Designing a minibinder against the plasmid stabilization system protein ParE

Target, ParE from Rhodospirillales: MPPRYRLTDAAAADVERVLRHTAATFGPAQRDRYAALLERAAEALADNPRRPGALARPDLPGGLFSFRLDRVAGRRGAAAHVLYYRVLKTDEATVLIVRVLHEHMEPGLHVSGLMAEDAD

Starting binder: DEEGYSGHGLMTKEEKKENVKRTKKKARKLAGLEGEEDLDDEKSRALVAVYLYKQMKENGVPEEERKFALKSLMRFVESVEEEEKQ

This is the structural model for those sequences.
Amino acid sequence: MPPRYRLTDAAAADVERVLRHTAATFGPAQRDRYAALLERAAEALADNPRRPGALARPDLPGGLFSFRLDRVAGRRGAAAHVLYYRVLKTDEATVLIVRVLHEHMEPGLHVSGLMAEDAD
Amino acid sequence: DEEGYSGHGLMTKEEKKENVKRTKKKARKLAGLEGEEDLDDEKSRALVAVYLYKQMKENGVPEEERKFALKSLMRFVESVEEEEKQ
């Protein structure tokens, strides 16, 4: 079975940085909790890429969608990161997660140059 | 409290208390004030802010993000301190 979702190298680096900081600040238990939340969000998007909370972002290059992590946290505001992703039309995966960015970062600054290299 | 930079609002009350205690201890160690227990709240929070910002840099938090992350984390520390005074 192909994986249901994939991360670009940039998205994987984003997740690594978030989890490293979480572990340093809050300890390994919270890192694991936050990692599980990210995984839950990615799997939810793979199951239904246009689920409630998924927003088309025509203002961004590359046909991207955004999905707030707090949508799967059970409480609004409980997580500050946003998944930016593309819906795939291949058998390899349903969703390609392109970046995982803080809600206050400008996504256009972070998706343009790196996205051209994420075609595998 | 609904602000959760790394989901810290999902932590239990005891986890939050232990985290803030540990963070204050590390902040004092960074400042060369290990074991100092009599710092007023303003100075204690200033030391914590310096420590947390340093941790963000060391762990690769993007510069654009650090201001917002610091604000969220300081609110977290303050909220835990406020609850302990209840």
């Amino acid at each position: 079975m192909p994986p249901r979702y994939r991360l670009t190298d940039a998205a994987a680096a984003d997740v690594e940085r978030v989890l490293r900081h979480t572990a340093a600040t809050f300890g390994p238990a919270q890192r694991d909790r936050y990692a599980a939340l990210l995984e839950r969000a990615a799997e939810a998007l793979a199951d239904n890429p246009r689920r409630p909370g998924a927003l088309a972002r025509p203002d961004l290059p590359g046909g991207l969608f955004s999905f707030r992590l707090d949508r799967v946290a059970g409480r609004r505001g409980a997580a500050a990161h946003v998944l930016y992703y593309r819906v795939l039309k291949t058998d390899e995966a349903t969703v390609l997660i392109v970046r995982v960015l803080h809600e206050h970062m400008e996504p256009g600054l972070h998706v343009s140059g790196l996205m051209a290299e994420d075609a595998d | 409290d609904e602000e959760g930079y790394s989901g810290h609002g999902l932590m239990t009350k005891e986890e939050k208390k232990e985290n803030v205690k540990r963070t204050k201890k590390k902040a004092r160690k960074l400042a060369g004030l290990e074991g100092e227990e009599d710092l007023d709240d303003e100075k204690s929070r200033a030391l914590v802010a310096v420590y947390l910002y340093k941790q963000m840099k060391e762990n690769g938090v993007p510069e654009e993000e650090r201001k917002f992350a610091l604000k969220s984390l300081m609110r977290f520390v303050e909220s835990v301190e406020e609850e302990e005074k209840q």

All structures and binding changes here are computer predictions, not laboratory measurements.

Is the binder's S6→F + G7→F variant a weaker or stronger partner for the target?

Much weaker, by prediction. In the starting binder's N-terminal loop, S6 hydrogen-bonds to target T22 and rests against F26. Phenylalanine cannot make that side-chain bond. The new rings find other contacts, F6 with target H21 and H81 and F7 with Y34 and A79, but binder G4 loses its backbone bonds to target G77 and A80. The added bulk probably displaces the loop.

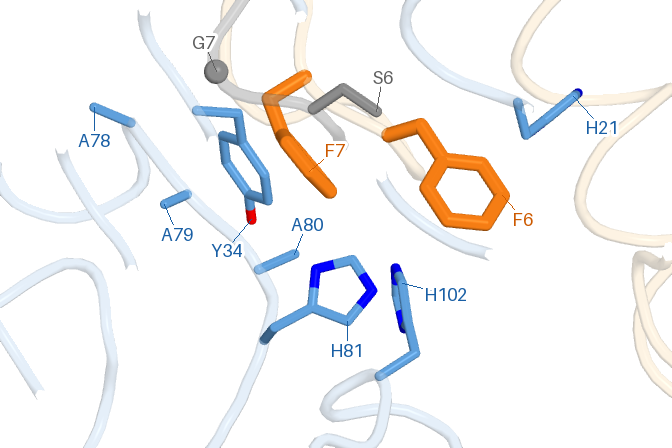
S6→F + G7→F is shown near target H21, Y34, A79 and H81, with old side chains gray, new ones orange and target residues blue. Here and below, any dashes link polar atoms that lie close in one sampled model; the text follows the consensus of the predictions, so the two can differ.

Which tag fits the E65→T variant: better, worse or tie?

Worse, in the prediction. Position 65, in the binder's third helix, lies against target H102 and M105 with either side chain, so the contacts do not explain the drop. One possibility is that threonine, which branches close to the backbone, suits the helix poorly.

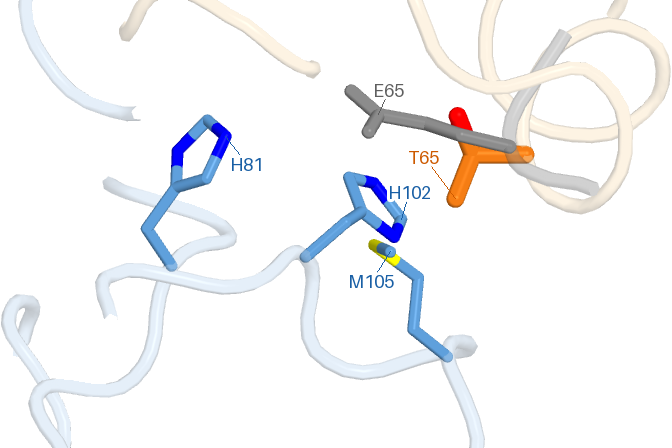
E65→T is shown with target H81, H102 and M105.

What is the net effect on binding of the Y5→F replacement?

A predicted net loss. In the binder's loop, Y5 nestles among target H21, H81 and H102. Phenylalanine still touches H21 and H102 but meets H81 through a backbone hydrogen bond in place of packing. Since only a hydroxyl is removed, that group may help seat the ring among these polar histidines.

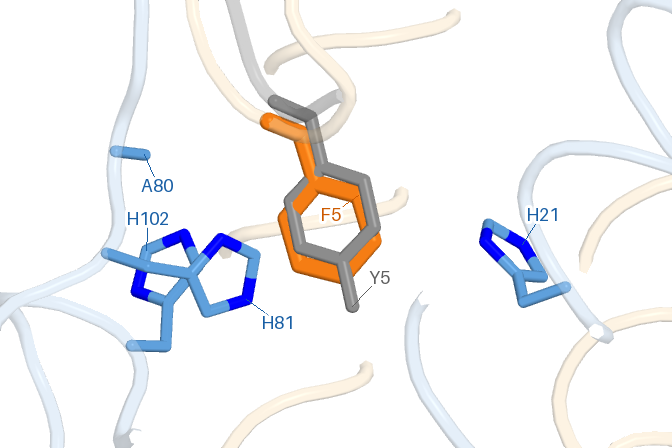
Y5→F is shown with target H21, H81 and H102.

What happens to binding in the N59→W variant?

It is expected to fall sharply. N59, in the binder's second helix, lies against target R20 and H21 and makes a backbone hydrogen bond to R20. Tryptophan extends the packing to target A24 but loses that bond, suggesting that a large ring fits here only at the expense of backbone placement.

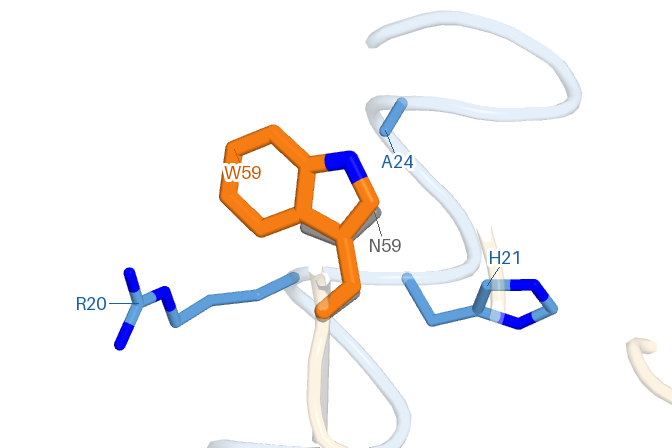
N59→W is shown with target R20, H21 and A24.

What's the binding outcome of E3→D + E65→A?

A predicted improvement, and this variant replaces the starting binder as the parent sequence, on which further replacements are made. Binder position 3 only grazes target G77 before and after, while A65 keeps the glutamate's contacts with target H102 and M105. Elsewhere, binder G4 loses its bond to target G77, and binder M56 leaves target H21, so the contacts offer no clear reason for the gain. Alanine's preference for helices may help, but neither replacement can be credited alone.

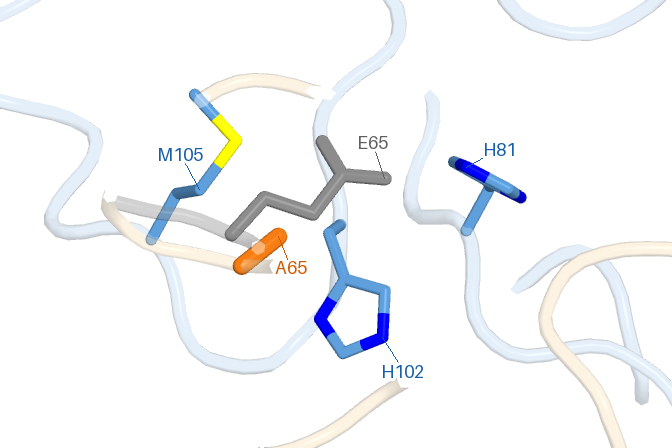
E65→A is shown with target H81, H102 and M105.

Does N19→L + V61→K make a weaker or stronger partner?

A far weaker one, the prediction suggests, with no reliable placement on the target. In the parent sequence, N19 of the first helix hydrogen-bonds to the backbone of target T25, and loop residue V61 touches target H21. Leucine cannot supply that bond, and lysine puts a long, charged chain at a compact nonpolar contact. Either could be responsible.

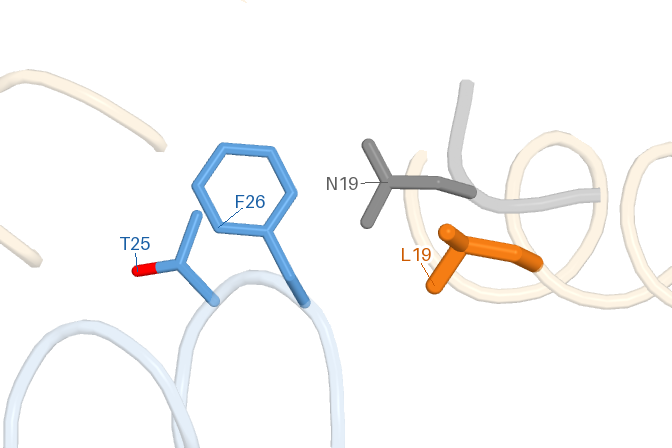
N19→L is shown near target T25 and F26, with the variant laid onto the parent's pose.

Is M11→Y + P62→V better, worse or a tie?

Much worse, as computed, and the bound arrangement is uncertain. Both positions are in binder loops: M11 normally leans on target F26 and Q30, and P62 on target M105. Tyrosine may fit less readily than flexible methionine, or losing proline may loosen the approach to the third helix.

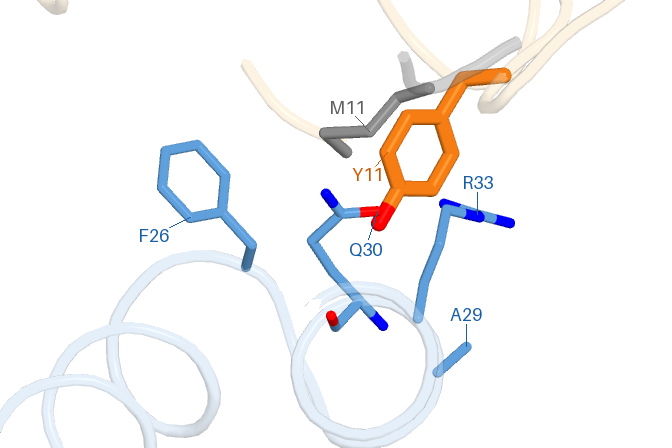
M11→Y is overlaid on the parent's pose beside target F26, Q30 and R33.

What is the net effect of altering the parent sequence with S6→W?

A large loss in predicted binding. Tryptophan reaches widely, touching target V18, H21, T22, F26, H81 and H102 and forming hydrogen bonds as well. However, neighboring binder Y5 loses its packing against target H21 and its backbone bond to Y34. The two rings seem to compete for one site, so extra contacts at one position need not benefit the whole interface.

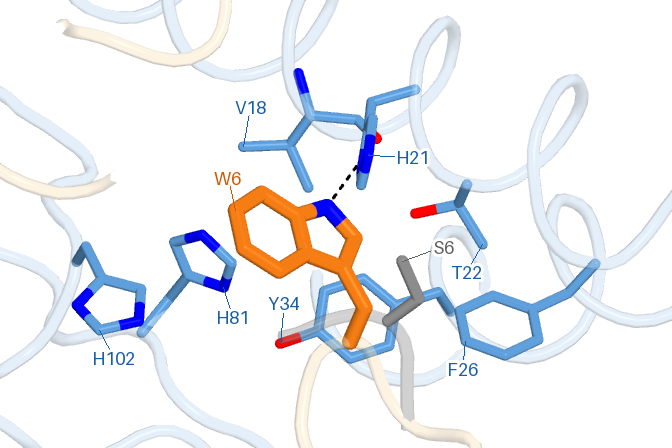
S6→W is shown with target V18, H21, T22, F26, H81 and H102.

What happens to binding with S6→Q + N19→S?

It is predicted to drop steeply. Binder Q6 preserves the serine's bonds to target T22 and Q30 and adds one to H21. Binder S19 still bonds to the backbone of target T25 but no longer touches F26. The loop even gains backbone bonds to the target, so the contacts explain little. Extra length at position 6 and lost packing at 19 are both candidates.

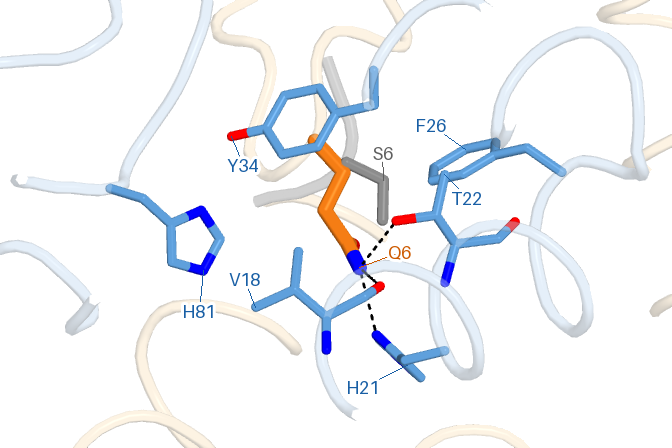
S6→Q is shown with target H21, T22 and F26.

What's the outcome for binding of E64→F?

A large predicted reduction, leaving no dependable model of the complex. From the binder's third helix, E64 rests on target M105 and hydrogen-bonds to H110 and the backbone of E106. A phenyl ring can make neither bond, which suggests that this site needs a polar acceptor.

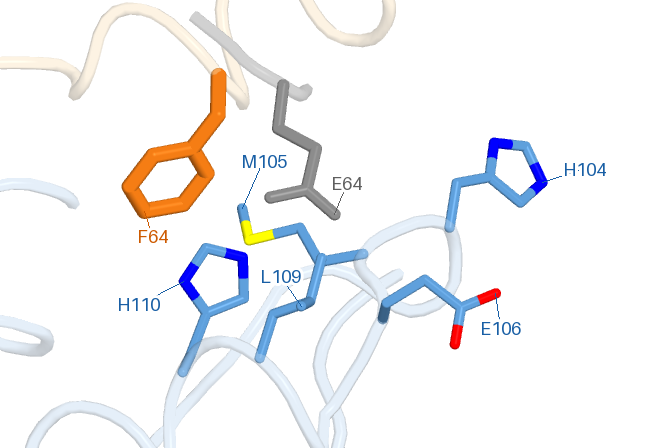
E64→F is shown with target M105, E106 and H110.

Is the G7→S variant a weaker or stronger partner?

Far weaker, as modelled. The backbone of binder G7 bonds to target Q30, whereas serine holds no lasting contact. Binder G4 also loses its bond to target A80, and binder Y5 its contacts with target H21 and Y34. The loop may depend on a bend or a close approach that only glycine allows.

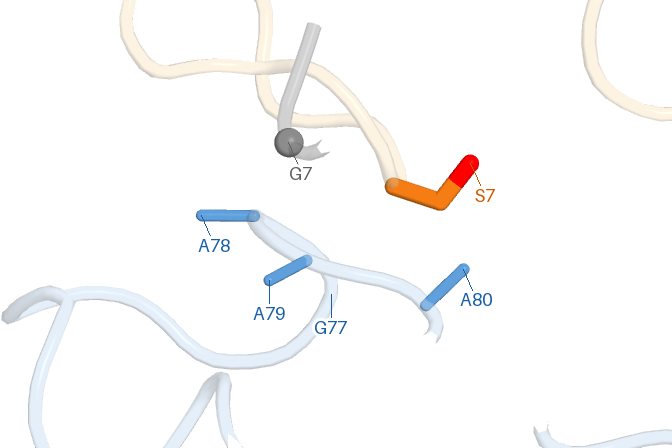
G7→S is shown near target G77, A78, A79 and A80, with the parent laid onto the variant's pose.

Does F68→N count as better, worse or a tie?

Worse, by prediction. F68, in the binder's third helix, lies against target H104. Asparagine keeps in touch with that histidine and adds a hydrogen bond, but this apparently does not compensate for losing a broad aromatic surface.

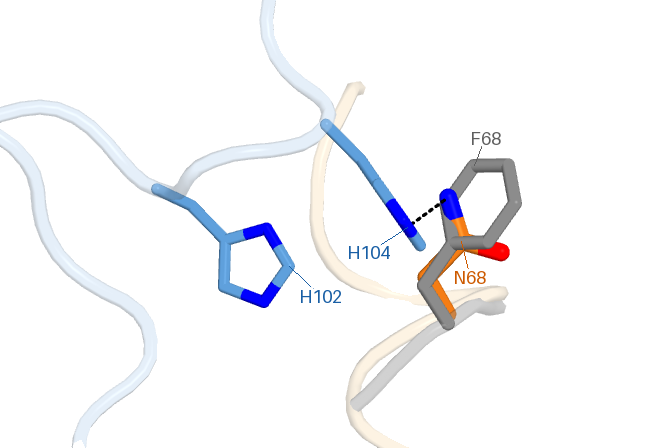
F68→N is shown with target H102 and H104.

What net effect does H8→N have on binding?

A predicted net gain, so N8 joins D3 and A65 in the parent sequence. This loop position touches target F26 with either side chain, and binder G4 now recovers its backbone bond to target G77. Asparagine is smaller and well suited to turns, so it may let the loop settle more comfortably.

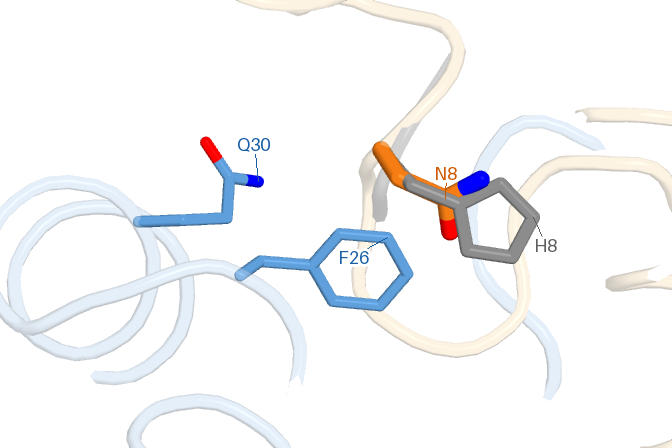
H8→N is shown with target F26 and Q30.

What happens to binding in the Y5→N + V61→Q variant?

It is expected to go far down, and the binder's position becomes uncertain. Asparagine lacks the ring that binder Y5 sets among target H21, H81 and H102, while glutamine makes position 61, another partner of target H21, longer and polar. The packing around that histidine may suffer from either change.

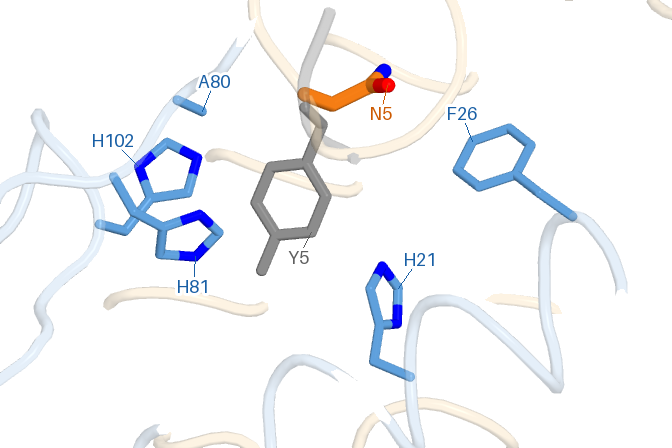
Y5→N is shown with target H21, H81 and H102.

What's the binding outcome of E2→V + Y5→R?

A severe predicted reduction, without a trustworthy bound structure. Binder E2 only brushes target G77, whereas Y5 is closely engaged with the target's histidines. Exchanging its ring for a flexible, positive arginine is a plausible cause, although the valine's part cannot be separated.

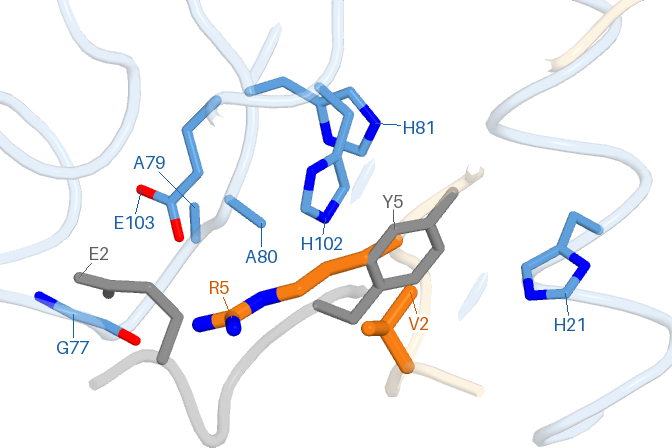
E2→V + Y5→R is shown with target H21, G77, H81 and H102.

Is E2→D + E15→D a weaker or stronger partner for the target?

Much weaker, in the prediction, with no settled placement. Both replacements keep the charge and shorten the side chain. Binder E2 has little contact to lose, but E15, in the first helix, forms a salt bridge with target R33. Aspartate may fall short of that arginine, though neither replacement is tested alone.

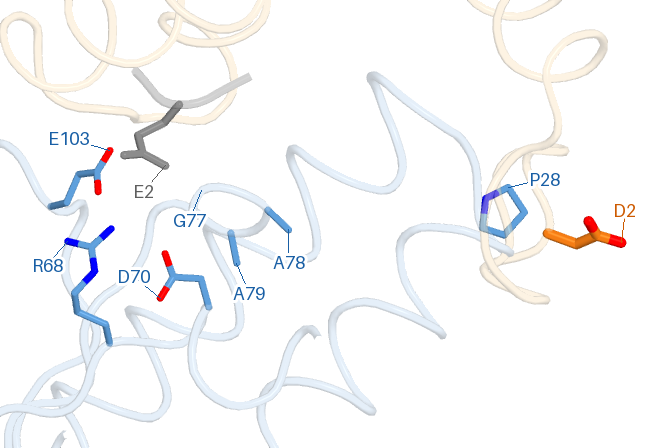
E2→D is overlaid on the parent's pose near target G77, A78 and A79.

Which describes V61→H + A65→L: better, worse or tie?

Worse by a wide computed margin, and the complex cannot be modelled reliably. In the parent sequence, V61 meets target H21, and A65 meets target H102 and M105. Both replacements are larger, so crowding at either site is possible.

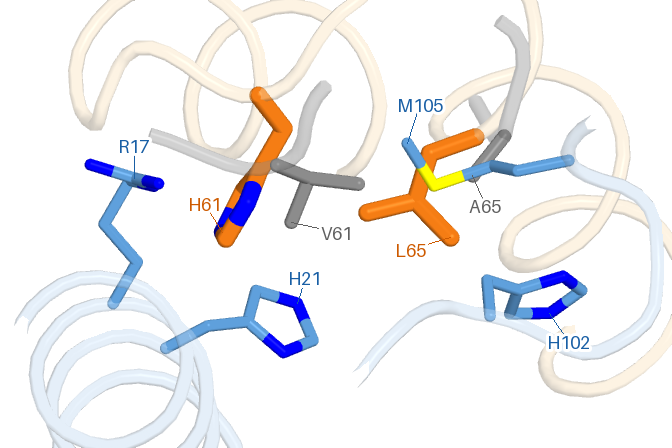
V61→H + A65→L is overlaid on the parent's pose beside target R17, H21, H102 and M105.

What is the net effect on binding of N59→Q?

Essentially none is predicted, and the parent sequence keeps N59. Glutamine stays against target H21, reaches A24, and trades packing on R20 for hydrogen bonds to it. A slightly longer amide seems to be tolerated where tryptophan is not, but its new bonds bring no evident advantage.

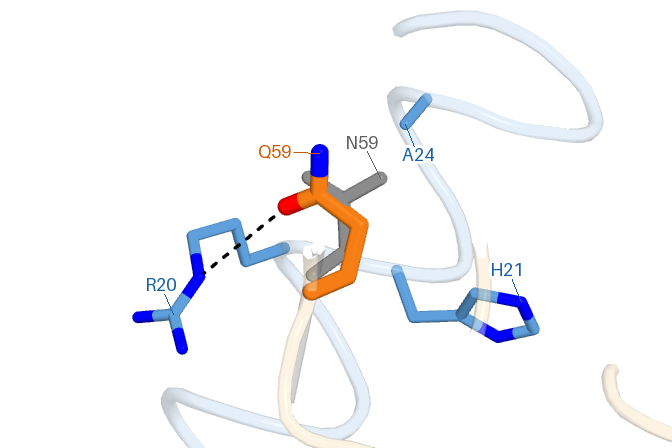
N59→Q is shown with target R20, H21 and A24.

What happens to binding with F68→K + F76→V?

It is predicted to decline greatly. In the binder's third helix, K68 still touches target H104, but V76 loses the phenylalanine's steady contact with target F26. The binder's loop also shifts, gaining some packing while losing backbone bonds to target G77, Y34 and Q30. One or both rings may help hold the whole binder in position.

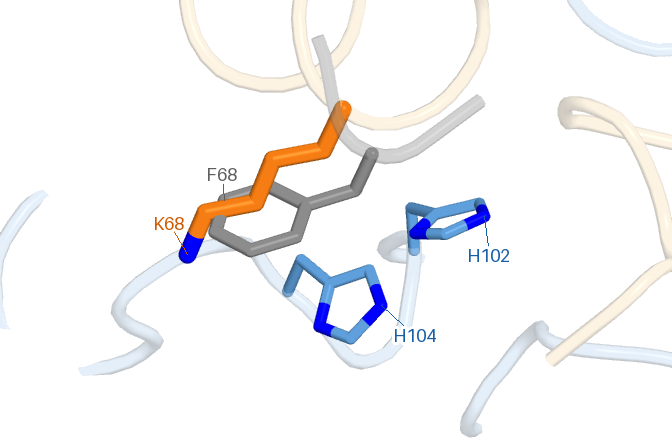
F68→K is shown with target H102 and H104.

Which design comes out best overall?

The one carrying E3→D + H8→N + E65→A. It is predicted to bind far better than the starting binder, and its interface is modelled with confidence. In that final model, binder D3 also forms a salt bridge with target R75.

Final binder: DEDGYSGNGLMTKEEKKENVKRTKKKARKLAGLEGEEDLDDEKSRALVAVYLYKQMKENGVPEEARKFALKSLMRFVESVEEEEKQ

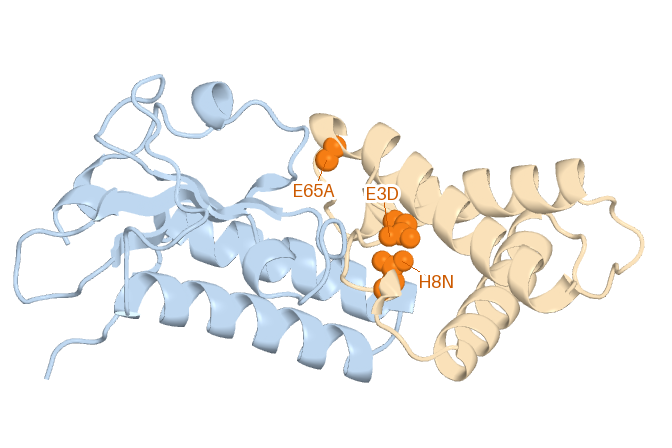
The final complex is shown with the target pale blue, the binder pale orange and side chains that differ from the start as orange spheres.

What does this target want from a binder?

The predictions favor a closely fitted N-terminal loop: Y5 among target H21, H81 and H102, a small S6 bonded to target T22, glycine at 7, asparagine at 8, and the G4 backbone paired with target G77. Around target F26, they favor keeping the binder's nonpolar M11, L73 and F76, with N19 bonding to the nearby T25 backbone and E15 reaching target R33. Support for this second group comes from modelled contacts and paired replacements only.

Along the target's H102 to H110 stretch, the predictions favor a hydrogen-bonding glutamate at binder position 64, an aromatic ring at 68 and alanine at 65, the last introduced together with D3. Beside target R20 and H21, either asparagine or glutamine serves at binder position 59, with a compact valine retained at 61. They argue against adding bulk at binder positions 6, 7 and 59 beyond these choices, placing threonine at 65, altering Y5, or giving up a well-placed hydrogen bond for more hydrophobic surface.